Side-chain changes in a nanobody directed at a Bacillota phosphomannomutase

The nanobody covers two helical stretches and an adjoining loop of a Bacillota phosphomannomutase, a surface where nonpolar side chains lie among charged ones. Structures and binding changes alike are computed predictions, not measurements.

Target sequence, possibly one domain of the enzyme: MQYRDTGRNSKCTPESWNKARKELIDAIVCMGYPEEFGEMIARNLRSEKMMRRMTAYLFSAKPRTAEEIADEMLALMSDRERWIAKKESEQANARYNEFLNGRSEEESK

Starting nanobody: QVQLQESGGGLVQPGGSLRLSCAASGTSVRRNWMGWYRQAPGKERELVASILRRGVTLYAESVEGRFTISRDNVKNTLYLQMNSLKPEDTAMYYCRDFDTKSWGQGTQVTVSS

Computed backbone of the complex, before any changes:
């Protein structure tokens, strides 16, 4: 269907994710690093939001070493790692609760 | 002249471990940006681990927590310790020196029951 919700959440499309990834990798290559390094940075960041923040960092801070780039990547990941750990704990709890309630098959809250 | 020679590959069962070595000559593993790539049949070569000049290590998400890159500066040798191996890790593994743009010839890792 061609309904587009203007002004809502359209920024997080596969196309906009691919654009953010390409821009980040291109910036790293322009700084003289191998494309594969840029790909590893982008893959570890995973989200469009983090890739855009990394690209902004590259243009504003203009780091001079690959280590500075990697350090910023790790800093951005710490918030994502905290979120992932929370979701994994929630999943583990859900599976344990299903185990406890499996014979009655109750899905009560 | 830079030469990189991988060794330590082989056949291993799922859950097993292997340690790959990359002996270098004509270059410095201690000072250079080094990495391990792998290539499975029909797939593009992918970077799985790298160690930057000052020792920062980076890993692909698919191997994080299972693989460890390291180096022995006395032997001028790069290592990849691979634990908890899975069939998906089956590939030809290559050593890469990013500073000299050199490749090794590869060592085969096969993970099969």
């Amino acid at each position: 269907m061609q309904y587009r919700d203007t002004g809502r959440n359209s920024k997080c499309t596969p196309e906009s994710w691919n654009k953010a990834r390409k821009e980040l990798i291109d910036a790293i290559v322009c700084m003289g690093y191998p494309e594969e390094f840029g790909e590893m940075i982008a893959r570890n960041l995973r989200s469009e939001k983090m890739m855009r923040r990394m690209t902004a960092y590259l243009f504003s801070a203009k780091p001079r070493t690959a280590e500075e780039i990697a350090d910023e990547m790790l800093a951005l990941m710490s918030d994502r790692e905290r979120w992932i750990a929370k979701k994994e704990s929630e999943q583990a709890n859900a599976r344990y609760n299903e185990f406890l309630n499996g014979r009655s098959e109750e899905e009560s809250k | 002249q830079v030469q990189l020679q991988e060794s330590g590959g082989g056949l291993v069962q799922p859950g097993g471990s292997l340690r790959l070595s990359c002996a270098a000559s004509g270059t410095s593993v201690r000072r250079n940006w080094m990495g391990w790539y792998r290539q499975a049949p029909g797939k593009e070569r992918e970077l799985v681990a790298s160690i930057l000049r000052r020792g920062v290590t980076l890993y692909a998400e698919s191997v994080e927590g299972r693989f460890t890159i390291s180096r022995d500066n006395v032997k001028n040798t790069l290592y990849l310790q691979m634990n908890s191996l899975k069939p998906e890790d089956t590939a030809m593994y290559y050593c890469r020196d990013f500073d000299t743009k050199s490749w090794g010839q590869g060592t085969q890792v096969t993970v099969s029951s």

Numbering is sequential along each chain, not by an antibody scheme. All changes are in the binder, and each round is compared with the baseline, the best design up to that point.

(1) The first round combines R54K/L58N in CDR2. R54 lies against target E67 and shares a backbone hydrogen bond with it, while L58 rests on target F37 and M40. The pair is flagged for a large predicted loss of affinity and is dropped. No reliable binding pose emerges. A polar amide seems ill suited to phenylalanine and methionine neighbours, but this round cannot separate the two changes.

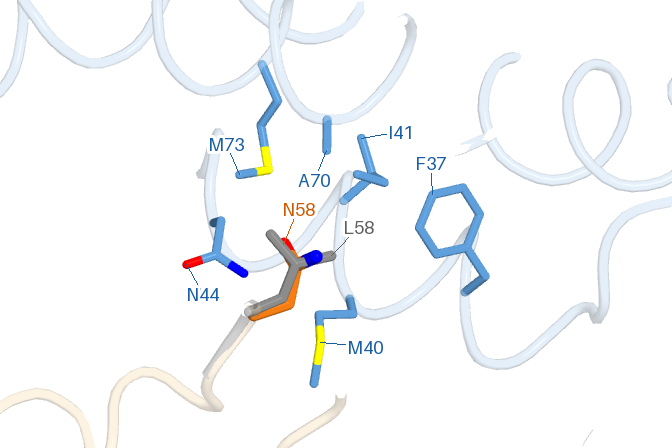
L58N laid onto the earlier pose near target F37, M40 and M73, with the old side chain gray, the new one orange and target residues blue. Here and below, any dashes link polar atoms that lie close in one sampled model; the description keeps to bonds found in a majority of the models.

(2) Y59M replaces a CDR2 tyrosine that only grazes target M40 and N44. The change is predicted to be roughly binding-neutral and is not kept. The pose shifts, but methionine brushes the same residues, suggesting that the aromatic ring contributes little here.

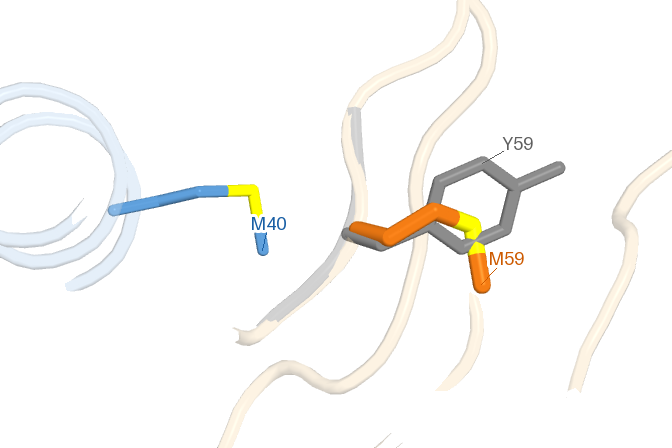
Y59M beside target M40, with the old binder laid onto the new pose.

(3) L52S shortens a CDR2 leucine that sits against target A66 and E67. This variant is expected to bind far worse, and the baseline stands. It cannot be placed on the target with confidence. Serine is small and polar, and probably cannot replace leucine's cover over the alanine and the nonpolar stem of the glutamate.

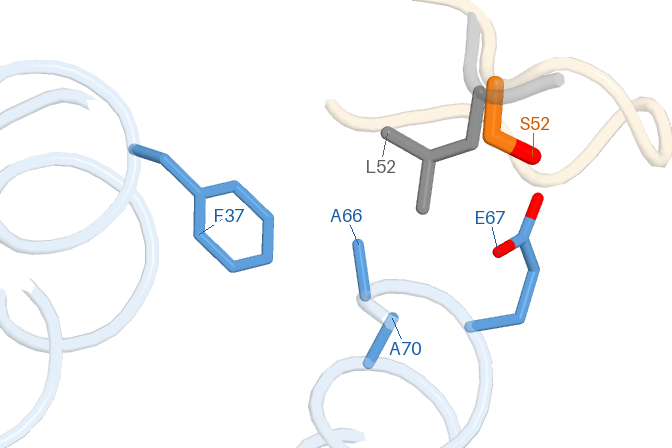
L52S laid onto the earlier pose, with target F37, A66, E67 and A70.

(4) R53A trims a CDR2 arginine whose contact is a backbone hydrogen bond to target E67. The flag here is a predicted affinity gain, and the variant becomes the baseline. Alanine keeps the bond. The arginine side chain appears dispensable, although the contacts do not explain why removing it helps.

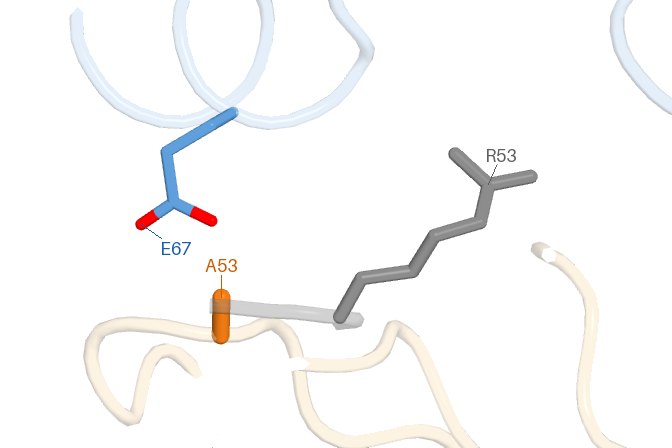
R53A beside target E67.

(5) L52I/Y59W alters the leucine on target A66 and E67 and the tyrosine, which now skims target M40 and R43. The pair is a large loss for modelled binding and is discarded. No dependable pose is found. Isoleucine branches closer to the backbone than leucine, and tryptophan is bulkier than tyrosine, so either could disturb the fit.

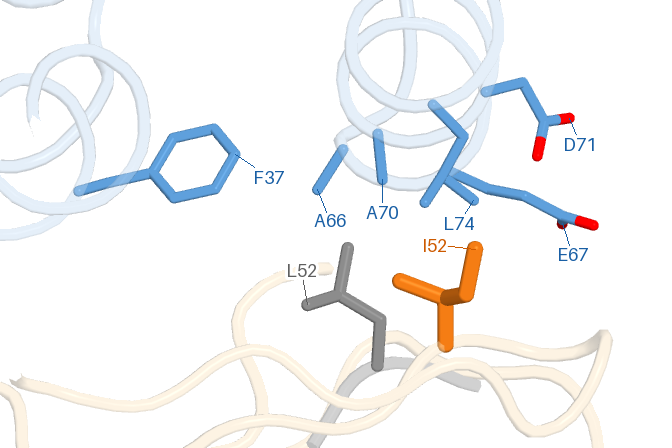
L52I among target residues including F37, A66, E67 and A70.

(6) L52R/Y59D puts charges at the same positions, replacing the leucine against target A66 and E67 and the tyrosine near target M40 and R43. The variant is predicted to bind much more weakly and is not adopted. Its placement is uncertain. Although each new charge has an opposite one nearby, any attraction may be outweighed by the loss of leucine's nonpolar fit.

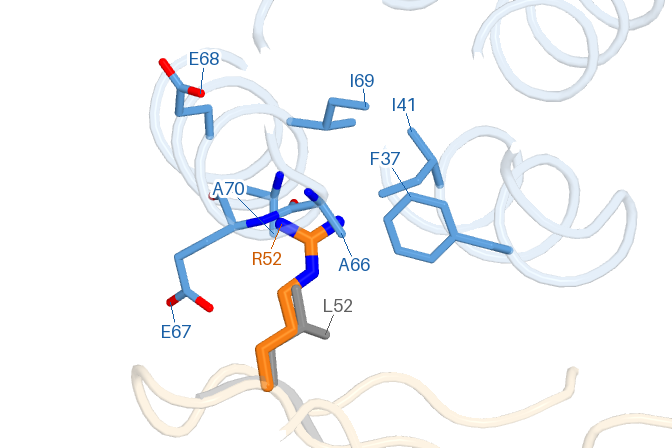
L52R laid onto the earlier pose, near target F37, A66, E67 and A70.

(7) L58I swaps in an isomer of the leucine that now contacts target F37, M40 and M73. It is flagged for a steep fall in computed affinity, leaving the baseline unchanged. The variant has no well-defined pose. Since size and hydrophobicity are essentially preserved, shape or backbone preference probably matters here, and position 58 becomes the likelier source of the loss in round 1.

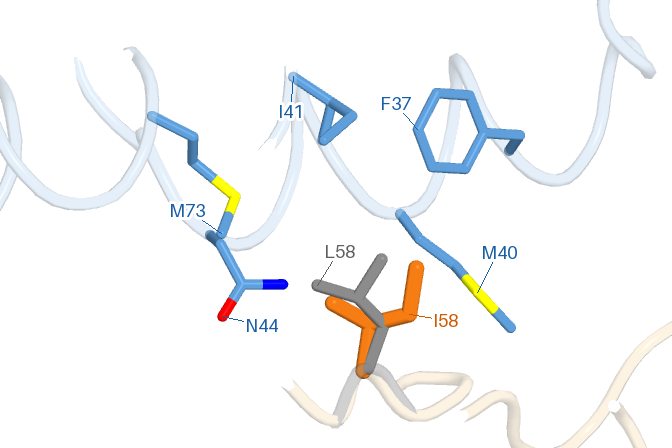
L58I laid onto the earlier pose, with target F37, M40 and M73 among its neighbours.

(8) R54K returns, this time as R54K/F98L. In the baseline, R54 has its backbone bond and close contact with target E67 and forms salt bridges to E67 and D71; F98, in CDR3, lies on target P34. The pair is a predicted gain for binding, and both changes are carried forward. K54 keeps the backbone bond, the close contact and the D71 bridge, but not the bridge to E67. L98 touches P34 only lightly, and binder framework residue E46 comes against target E36. The smaller side chains may let the binder settle differently, but neither can be credited alone.

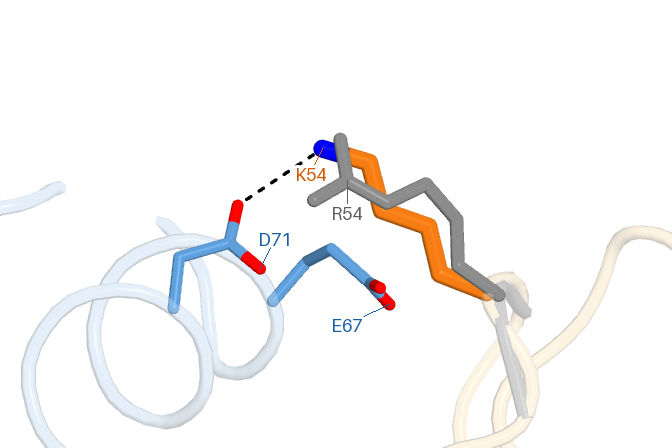
R54K with target E67 and D71, the old binder laid onto the new pose.

(9) W33N/L58F changes the CDR1 tryptophan that lies against target Y33, F37 and A66, along with the leucine on target F37, M40 and M73. The variant is expected to bind far less well and is set aside. No trustworthy pose results. Asparagine gives up a broad aromatic face, and phenylalanine may crowd the space that leucine fills.

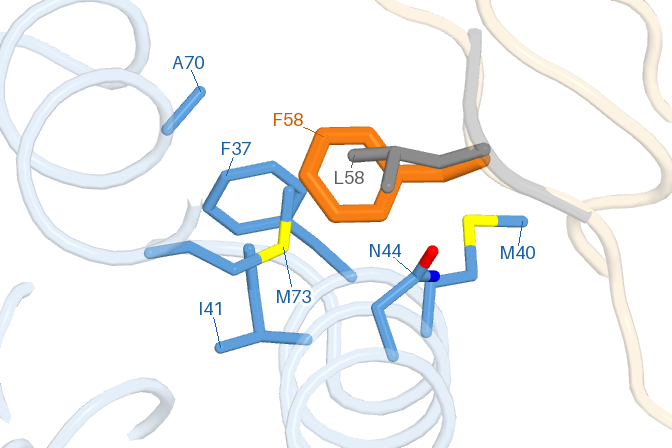
L58F laid onto the earlier pose, near target F37, M40 and M73.

(10) L52H/L58Y replaces two CDR2 leucines with rings, the first at target A66 and E67 and the second at target F37, M40 and M73. The prediction flags a large affinity loss, and neither change is kept. The binding pose is unresolved. Flat, partly polar side chains probably match these spots poorly, consistent with the earlier single changes at both positions.

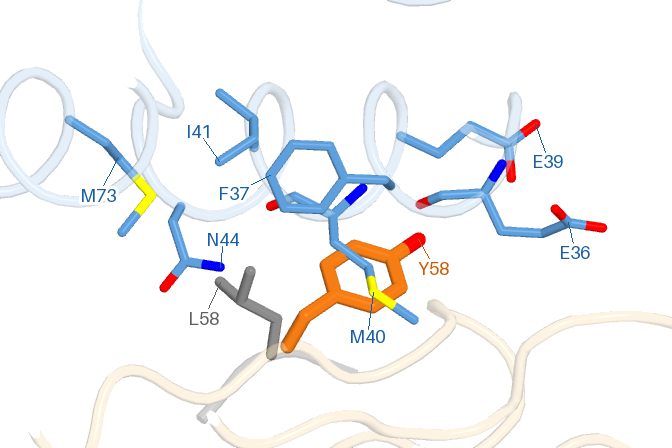
L58Y laid onto the earlier pose, among target residues including F37, M40 and M73.

(11) W33F/L52H shrinks the ring against target Y33, F37 and A66 and again replaces the leucine on target A66 and E67. The combination is a heavy loss for computed binding, so the baseline holds. Once more the pose is unreliable. Histidine at 52 could account for this by itself, leaving open whether phenylalanine can stand in for tryptophan.

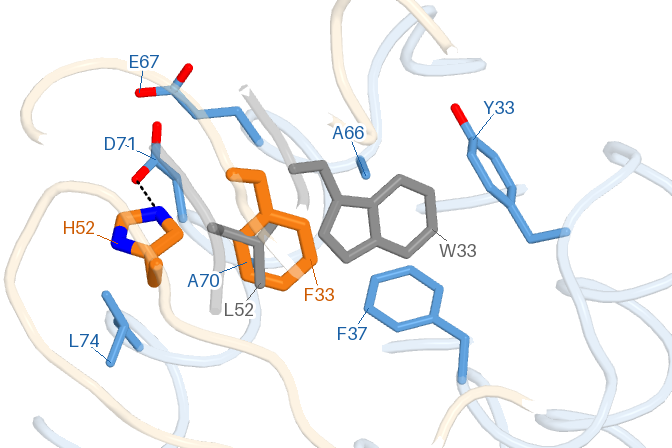
W33F/L52H with target Y33, F37, A66, E67 and nearby residues.

(12) G55L/V56A changes a CDR2 glycine with no steady target contact and a valine that brushes target A70, M73 and L74. This variant is predicted to bind far worse and is dropped. It finds no convincing position on the target. Glycine may permit a turn that leucine strains, or the valine's light contact may matter.

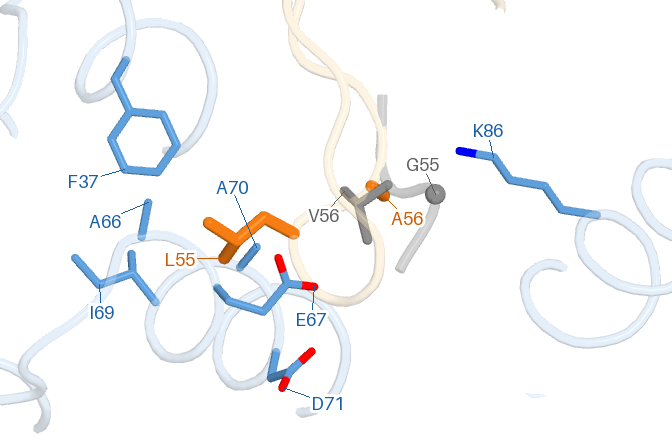
G55L/V56A laid onto the earlier pose, near target E67, A70 and D71.

(13) S50T/T57V alters a CDR2 serine in slight contact with target M40 and a threonine with no persistent target contact. The pair is flagged for a predicted affinity gain and joins the baseline. T50 still only grazes M40 and V57 makes no steady contact, but binder framework residue L47 now reaches target P34. The benefit may be indirect, since both new residues are β-branched and could steady the strands flanking the loop. Their separate effects are unknown.

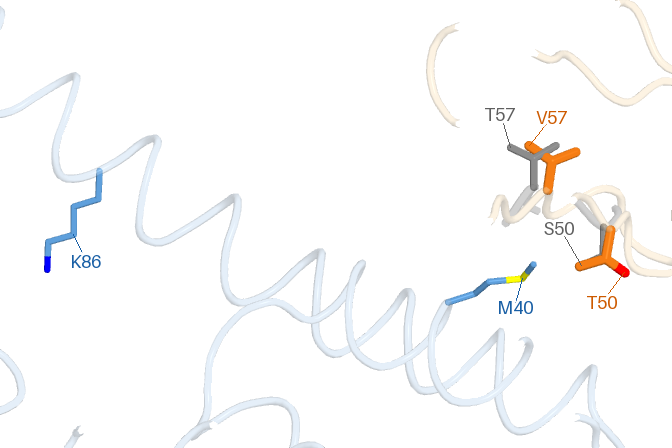
S50T/T57V with target M40 and K86.

(14) V56K/Y59E adds charges in place of the valine skimming target A70, M73 and L74 and the tyrosine, which now has a backbone hydrogen bond to target R43. The pair is a large loss for predicted binding and is not retained. K56 forms a salt bridge with target D71 while K54 loses its own, and E59 makes a backbone bond to target N44. Binder Y37 meets target E36 and binder L58 meets target A70, but the binder's E46 and L47 lose contact with target E36 and P34, respectively. Binder E44 also approaches the like-charged target E39. The new bridge thus seems to replace an existing one within a less favorable arrangement.

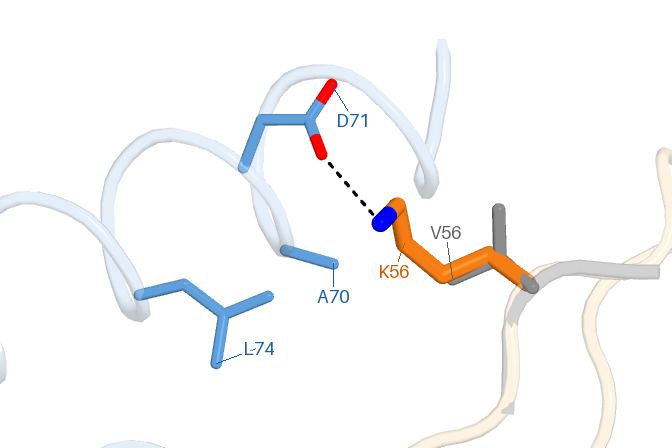
V56K with target A70, D71 and L74, the old binder laid onto the new pose.

(15) L98V shortens the CDR3 leucine, which in this baseline sits firmly on target P34. The variant is expected to bind much worse and is discarded. Valine still contacts P34, and binder W33 joins it there. Several shifts from round 14 recur: binder Y37 meets target E36, binder E44 nears target E39, and the E46 contact with target E36, the L47 contact with P34 and the K54 bridge to D71 disappear. A shorter side chain may tip the whole binder into this arrangement.

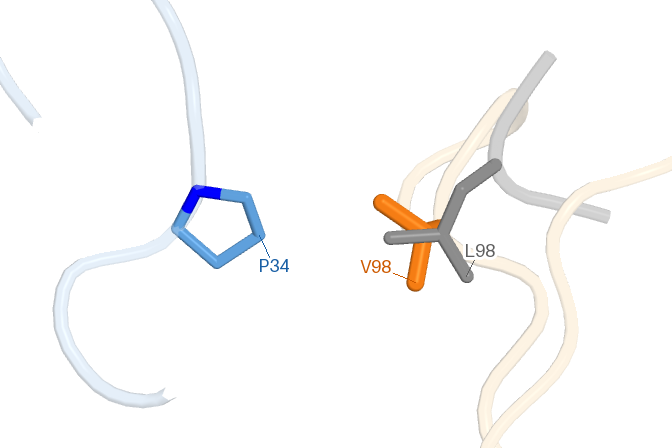
L98V beside target P34.

(16) W33M/Y59V replaces the tryptophan against target Y33, F37 and A66 and the tyrosine with the backbone bond to target R43. The flag is a large drop in modelled affinity, and the baseline is kept. V59 preserves the bond, while M33 retains F37 and A66 but loses target Y33. The missing aromatic contact is a plausible cause, though V59 may contribute.

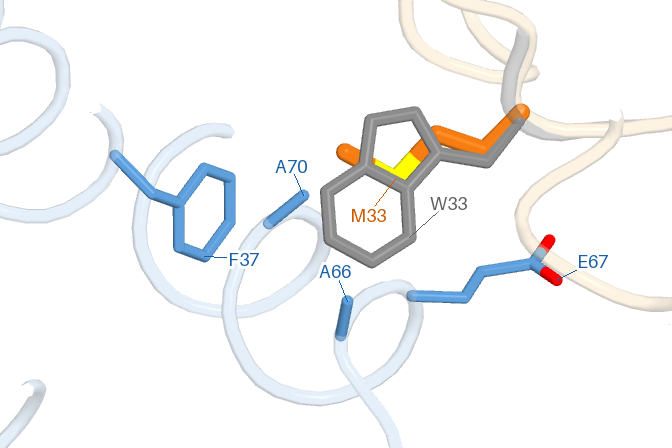
W33M with target F37, A66, E67 and A70, the old binder laid onto the new pose.

The best design is that of round 13, carrying S50T/R53A/R54K/T57V/F98L. It has a confidently modelled interface and is predicted to bind far better than the starting nanobody.

Final nanobody: QVQLQESGGGLVQPGGSLRLSCAASGTSVRRNWMGWYRQAPGKERELVATILAKGVVLYAESVEGRFTISRDNVKNTLYLQMNSLKPEDTAMYYCRDLDTKSWGQGTQVTVSS

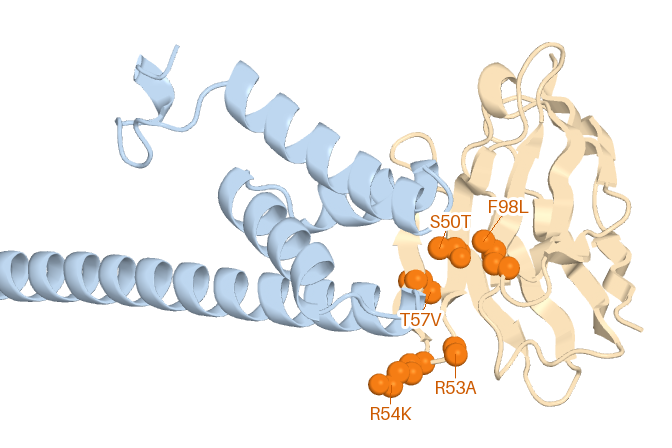
The final complex, with the target pale blue, the binder pale orange and side chains that differ from the start as orange spheres.

For this target, the predictions favor a closely fitted nonpolar centre: binder L52 on target A66 and E67, L58 on target F37, M40 and M73, and W33 on target Y33, F37 and A66. Every variant altering these positions fares far worse, although only L52S and L58I were tried alone. Leucine is preferred to valine at binder position 98 against target P34, and framework L47 adds cover over target P34, E36 and M40.

Around that centre, the predictions favor backbone bonds from binder positions 53 and 54 to target E67, with alanine at 53 and a positive side chain at 54 reaching target D71. Target R43 is met by the Y59 backbone bond and by framework E61 and E64, the latter through a salt bridge. Threonine at 50 with valine at 57 is favored as a pair. The things to avoid are reshaping the central leucines, shrinking W33, replacing G55 and V56 together, and adding charges merely because an opposite charge lies nearby.